Q: The target is the head-tail joining protein: MTTQKPNNTNDRLTQRELIDKAFTYLNAFKRHRALAHIKRNERDYEKANYHEMRAYQTFDSLELSLRAIQRGQRDLDGGDE

The starting antibody Fv, numbered sequentially along its heavy (HC) and light (LC) chains, is: VH: QVQLQESGPGLVAPSQSLSITCTVSGFSITGKILNWVRQPPGKGLEWLGMIAGDRVKSYNSALKSRLSISKDNSKSQVFLKMNSLHTDDTARYYCARLQLFSKHYWGQGTTLTVSS VL: DIVLTQSPASLSASVGETVTITCRASGNVDNELAWYQQKQGKSPQLLVYYASSLADGVPSRFSGSGSGTQYSLKINSLQPDDFGSYYCQHYGSMHYTFGGGTKLEIK

A: All structures and binding outcomes here are computed predictions, not measurements.

Q: What do HC L100F and LC S53G do?

A: Predicted binding is essentially unchanged, so the starting design remains the template. HC Leu100 grazes target Tyr25 and Ser61, whereas phenylalanine grazes target Leu64 in a shifted pose. LC Gly53 gains only a faint contact with target Asp11.

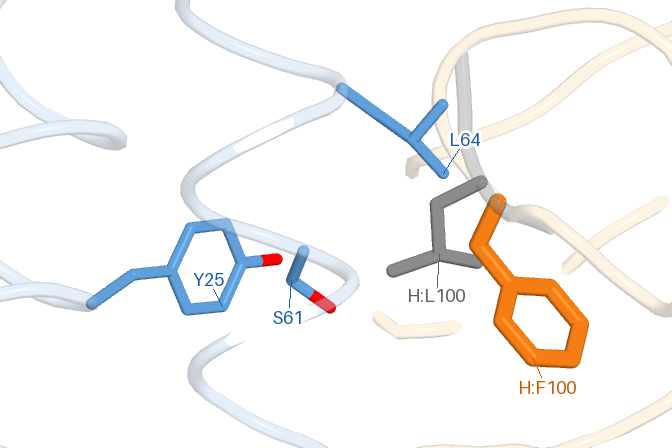
HC L100F near target Tyr25, Ser61 and Leu64, with the old side chain gray, the new one orange and target residues blue. In every panel, a dashed line is a polar contact in that particular model; a bond that most other predictions lack is treated as absent in the text.

Q: What about LC D30N?

A: Predicted binding is greatly improved, and this mutant becomes the template. Neither side chain holds a steady target contact, but the pose shifts: HC Leu100 packs against target Gln57, LC Tyr91 makes a backbone hydrogen bond to that glutamine, and LC Met94 meets target Asn49. Removing the negative charge may act indirectly.

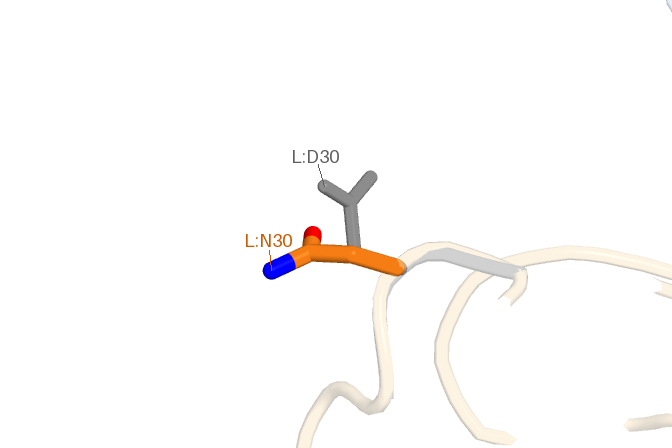
LC D30N, with the old binder overlaid on the new pose and no target residue close enough to draw.

Q: And HC G53D with HC S58M?

A: The pair is predicted to weaken binding and is dropped. Where glycine only brushes target Tyr56, HC Asp53 hydrogen-bonds to it, and HC Met58 adds packing against target Asn49, Tyr50 and Met53. However, the pose moves and LC Tyr91 loses its bond to target Gln57, which may help offset those gains.

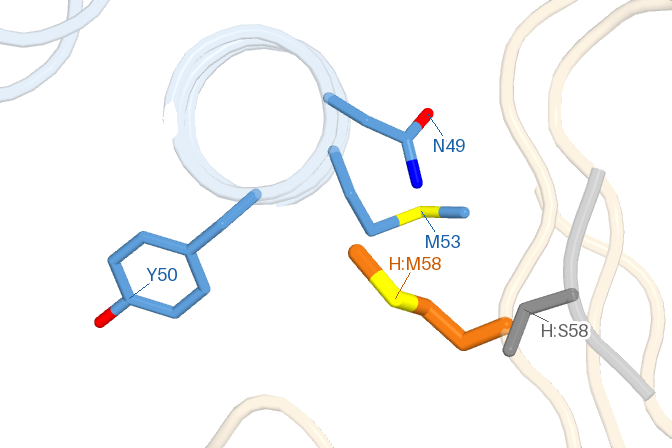
HC S58M with target Asn49, Tyr50 and Met53.

Q: How do HC G53L and HC F101D fare?

A: This mutant scores below the template. HC Leu53 gains packing on target Tyr56, but of HC Phe101's contacts with target Leu18, Ser61, Leu64 and Ser65, aspartate keeps only Leu64. A small charged group probably suits those leucines poorly, though neither substitution is isolated.

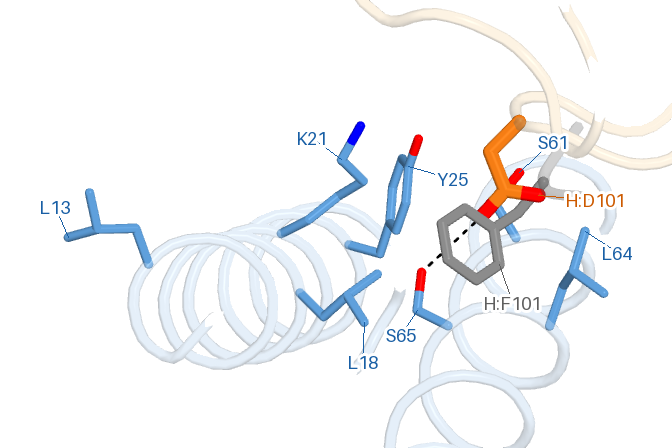
HC F101D with target residues including Leu18, Ser61, Leu64 and Ser65.

Q: What happens with LC E32D, Y49R and S53G together?

A: Predicted affinity is much lower. LC Glu32 forms a salt bridge with target Arg54 that the shorter aspartate lacks. LC Arg49 trades tyrosine's faint contacts with target Lys21 and Tyr25 for one with Leu64, and LC Gly53 loses a slight touch on target Lys21. The broken bridge is a plausible cause, but the whole pose also moves.

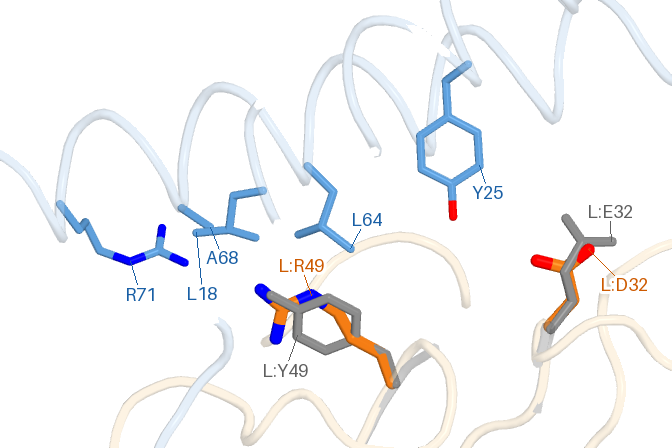
LC Y49R and E32D near target Leu18, Tyr25 and Leu64, with the old binder overlaid on the new pose.

Q: What does HC G53D do alone?

A: It is predicted to be damaging on this template. A hydrogen bond again replaces the weak contact with target Tyr56, but the shifted pose separates LC Glu32 from target Arg54 and HC Leu100 from target Gln57. One new bond apparently does not repay those losses.

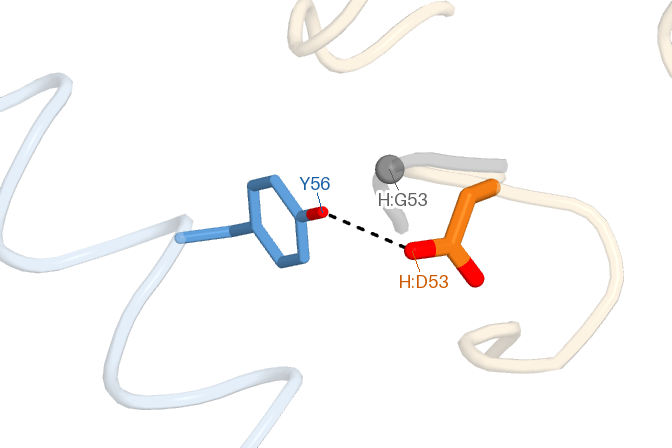
HC G53D beside target Tyr56.

Q: What about HC K103L with LC N31G?

A: Predicted binding is improved, and both substitutions join the template. Neither position has a steady target contact before or after. In the new pose, HC Gln1 rests against target Thr3, HC Val2 and target Gln4 share a backbone hydrogen bond, and HC Leu100 leaves target Gln57 and packs against Leu64. The benefit seems indirect and cannot be assigned to either substitution.

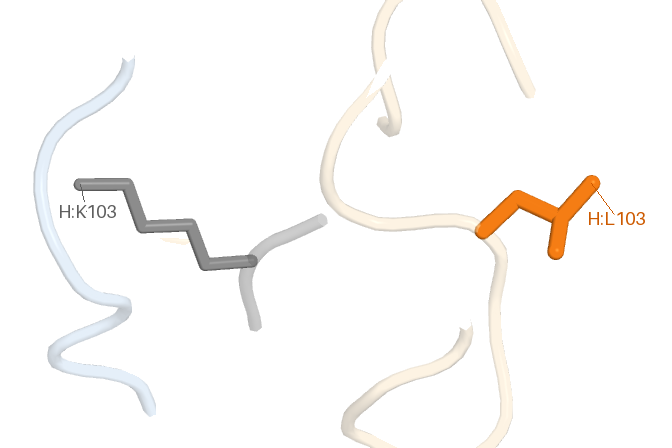
HC K103L, with the old binder overlaid on the new pose and no target residue within drawing range.

Q: And HC I33L with HC Y105H?

A: Predicted binding is reduced. HC Tyr105 lies against target Gln4 and Pro6 and hydrogen-bonds to the backbone of target Lys5 and Asn7, while histidine keeps none of this. HC Leu33 retains isoleucine's contact with target Tyr56 but exchanges Met53 for Gln57. Releasing the target's N-terminal stretch may contribute, as may the leucine's different shape.

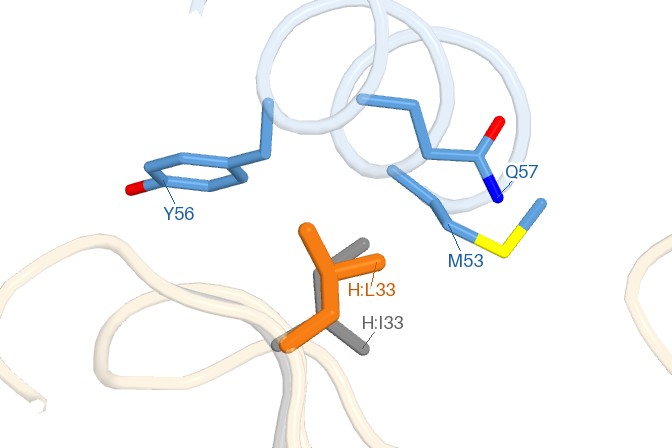
HC I33L with target Met53, Tyr56 and Gln57.

Q: What comes of HC V56T, HC L100K and LC Y49R?

A: The mutant scores far below the template. Beforehand, HC Val56 contacts target Asn49 and Glu52, HC Leu100 contacts target Asn7, Thr9 and Leu64, and LC Tyr49 also meets target Thr9. Afterward the complex cannot be modelled reliably, so new contacts are unknown. Placing two positive charges at packing positions may be the problem.

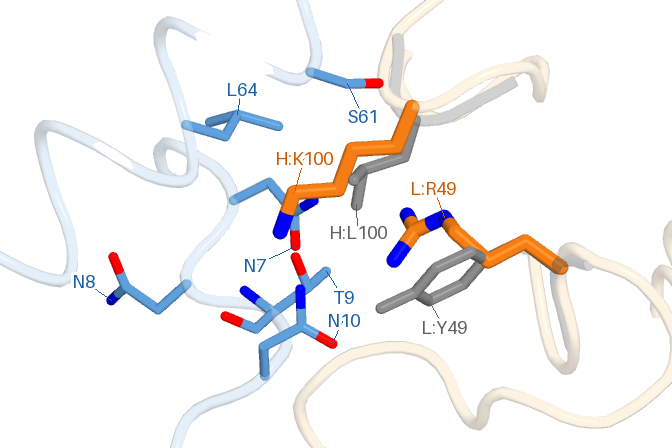
HC L100K and LC Y49R overlaid on the template's pose, near target Asn7, Thr9 and Leu64.

Q: How does HC R97Y fare?

A: Predicted affinity is lower. HC Arg97 forms a salt bridge with target Asp60, whereas neutral tyrosine offers only a hydrogen bond. HC Lys32 picks up bridges to target Asp60 and Glu63, but several contacts near the target's N-terminus disappear. This single substitution suggests that a positive charge is preferred at HC 97.

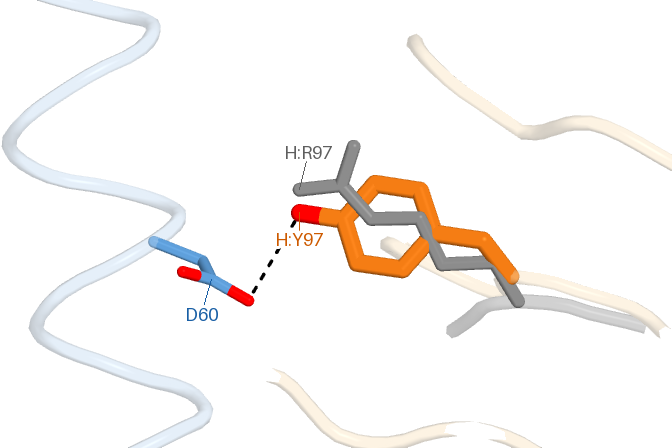
HC R97Y beside target Asp60.

Q: What about HC G31A with HC I33L?

A: Together they are predicted to weaken binding. Alanine turns glycine's light touch on target Tyr56 into packing, and leucine adds target Gln57 to isoleucine's Met53 and Tyr56 contacts. Yet LC Tyr91 loses its bond to target Gln57, and LC Tyr96 its packing on target Met53. The new side chains may crowd out light-chain contacts.

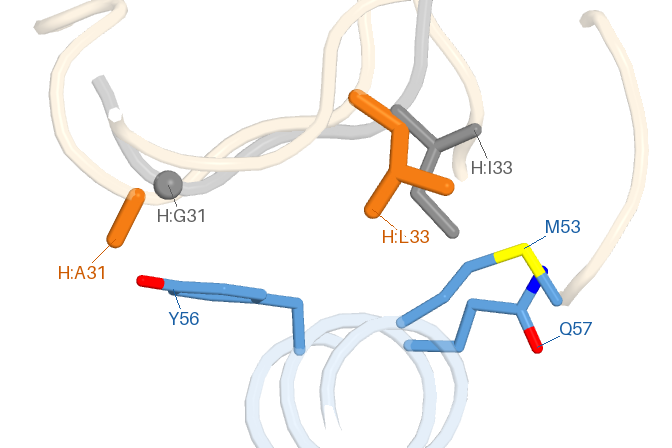
HC I33L and G31A with target Met53, Tyr56 and Gln57.

Q: And LC S93G with LC Y96W?

A: Predicted binding is reduced. Serine and glycine at LC 93 both skim target Tyr50 and Met53. LC Tyr96 packs against target Met53 and hydrogen-bonds to Gln57, but tryptophan, larger and without the hydroxyl, hardly engages either. That makes Y96W the likelier cause.

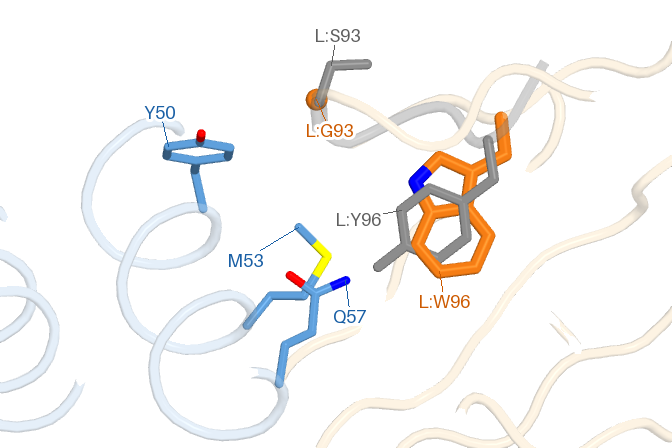
LC Y96W and S93G with target Tyr50, Met53 and Gln57.

Q: What do HC R97W and HC F101I do?

A: They are predicted to be severely damaging. Tryptophan cannot supply arginine's salt bridge to target Asp60, and isoleucine lacks the ring that HC Phe101 sets against target Tyr25, Gln57, Thr58 and Ser61. No trustworthy pose emerges, and each substitution's share is unknown.

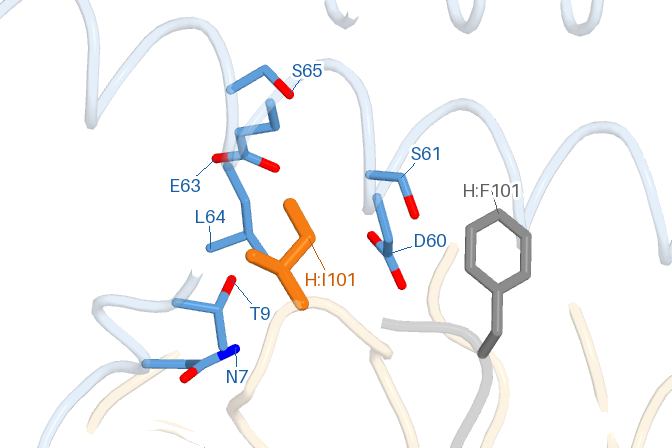
HC F101I overlaid on the template's pose, near target Asp60, Ser61 and Leu64.

Q: How about HC L100Q with LC Y49F?

A: The pair is predicted to be tolerated, with no clear gain, so the template stays. HC Gln100 keeps leucine's contact with target Leu64 while losing Asn7 and Thr9, and LC Phe49 loses tyrosine's contact with target Thr9. These N-terminal contacts therefore look dispensable.

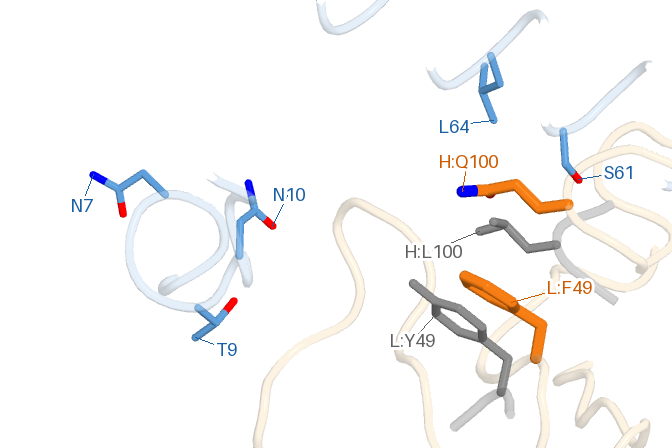
HC L100Q and LC Y49F near target Asn7, Thr9 and Leu64.

Q: What happens with HC I33V, HC G53D and LC S93G?

A: The combination is predicted to strengthen binding and becomes the template. HC Val33 keeps target Met53 but gives up Tyr56, which HC Asp53 now both packs against and hydrogen-bonds to. LC Gly93 retains only a faint touch on target Tyr50, and HC Lys32 gains salt bridges to target Asp60 and Glu63. Since G53D alone scores below an earlier template, context seems to matter. The smaller valine may make room, but no mutant isolates that effect.

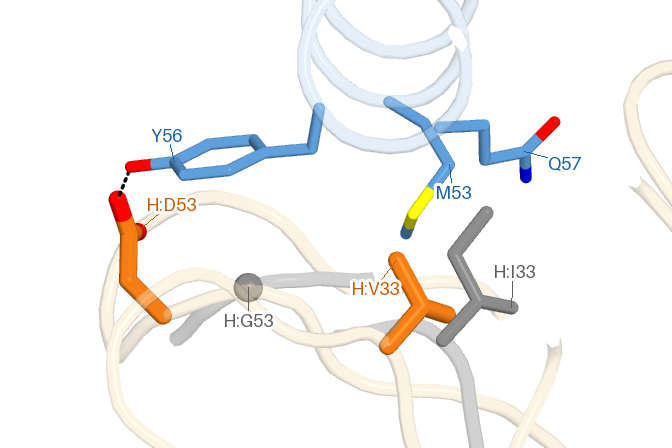
HC I33V and G53D with target Met53, Tyr56 and Gln57.

Q: Which design scores highest overall?

A: This template does, with predicted binding far above the start. It carries HC I33V, G53D and K103L, plus LC D30N, N31G and S93G: VH: QVQLQESGPGLVAPSQSLSITCTVSGFSITGKVLNWVRQPPGKGLEWLGMIADDRVKSYNSALKSRLSISKDNSKSQVFLKMNSLHTDDTARYYCARLQLFSLHYWGQGTTLTVSS VL: DIVLTQSPASLSASVGETVTITCRASGNVNGELAWYQQKQGKSPQLLVYYASSLADGVPSRFSGSGSGTQYSLKINSLQPDDFGSYYCQHYGGMHYTFGGGTKLEIK

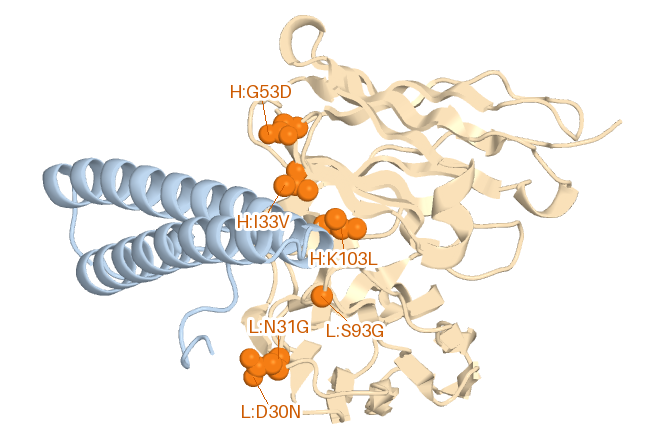
The final complex, with the target pale blue, the binder pale orange and side chains that differ from the start as orange spheres.

Q: What does this target want from a binder?

A: The predictions favor matched charges around a packed helical surface. Positive HC Arg97 and Lys32 meet target Asp60, with the lysine also reaching Glu63, while negative LC Glu32 meets target Arg54. Nonpolar HC Val33, Met50, Ala52 and Val56 surround target Met53, aromatic HC Phe101 covers target Arg54, Gln57 and Thr58, and LC Met94 lies against target Glu46, Lys47 and Tyr50. Hydrogen bonds join LC Tyr96 to target Gln57 and, in a suitable background, HC Asp53 to target Tyr56. Away from direct contact, LC 30 favors asparagine over aspartate.

HC 100 appears permissive, accepting phenylalanine or glutamine in the pairs tried. The predictions disfavor replacing HC Arg97 and, on evidence from combined substitutions only, replacing HC Phe101, shortening LC Glu32, enlarging LC Tyr96, or introducing HC Leu33 or LC Arg49. They also caution against adding a local contact at the expense of the light chain's bonds to target Arg54 and Gln57.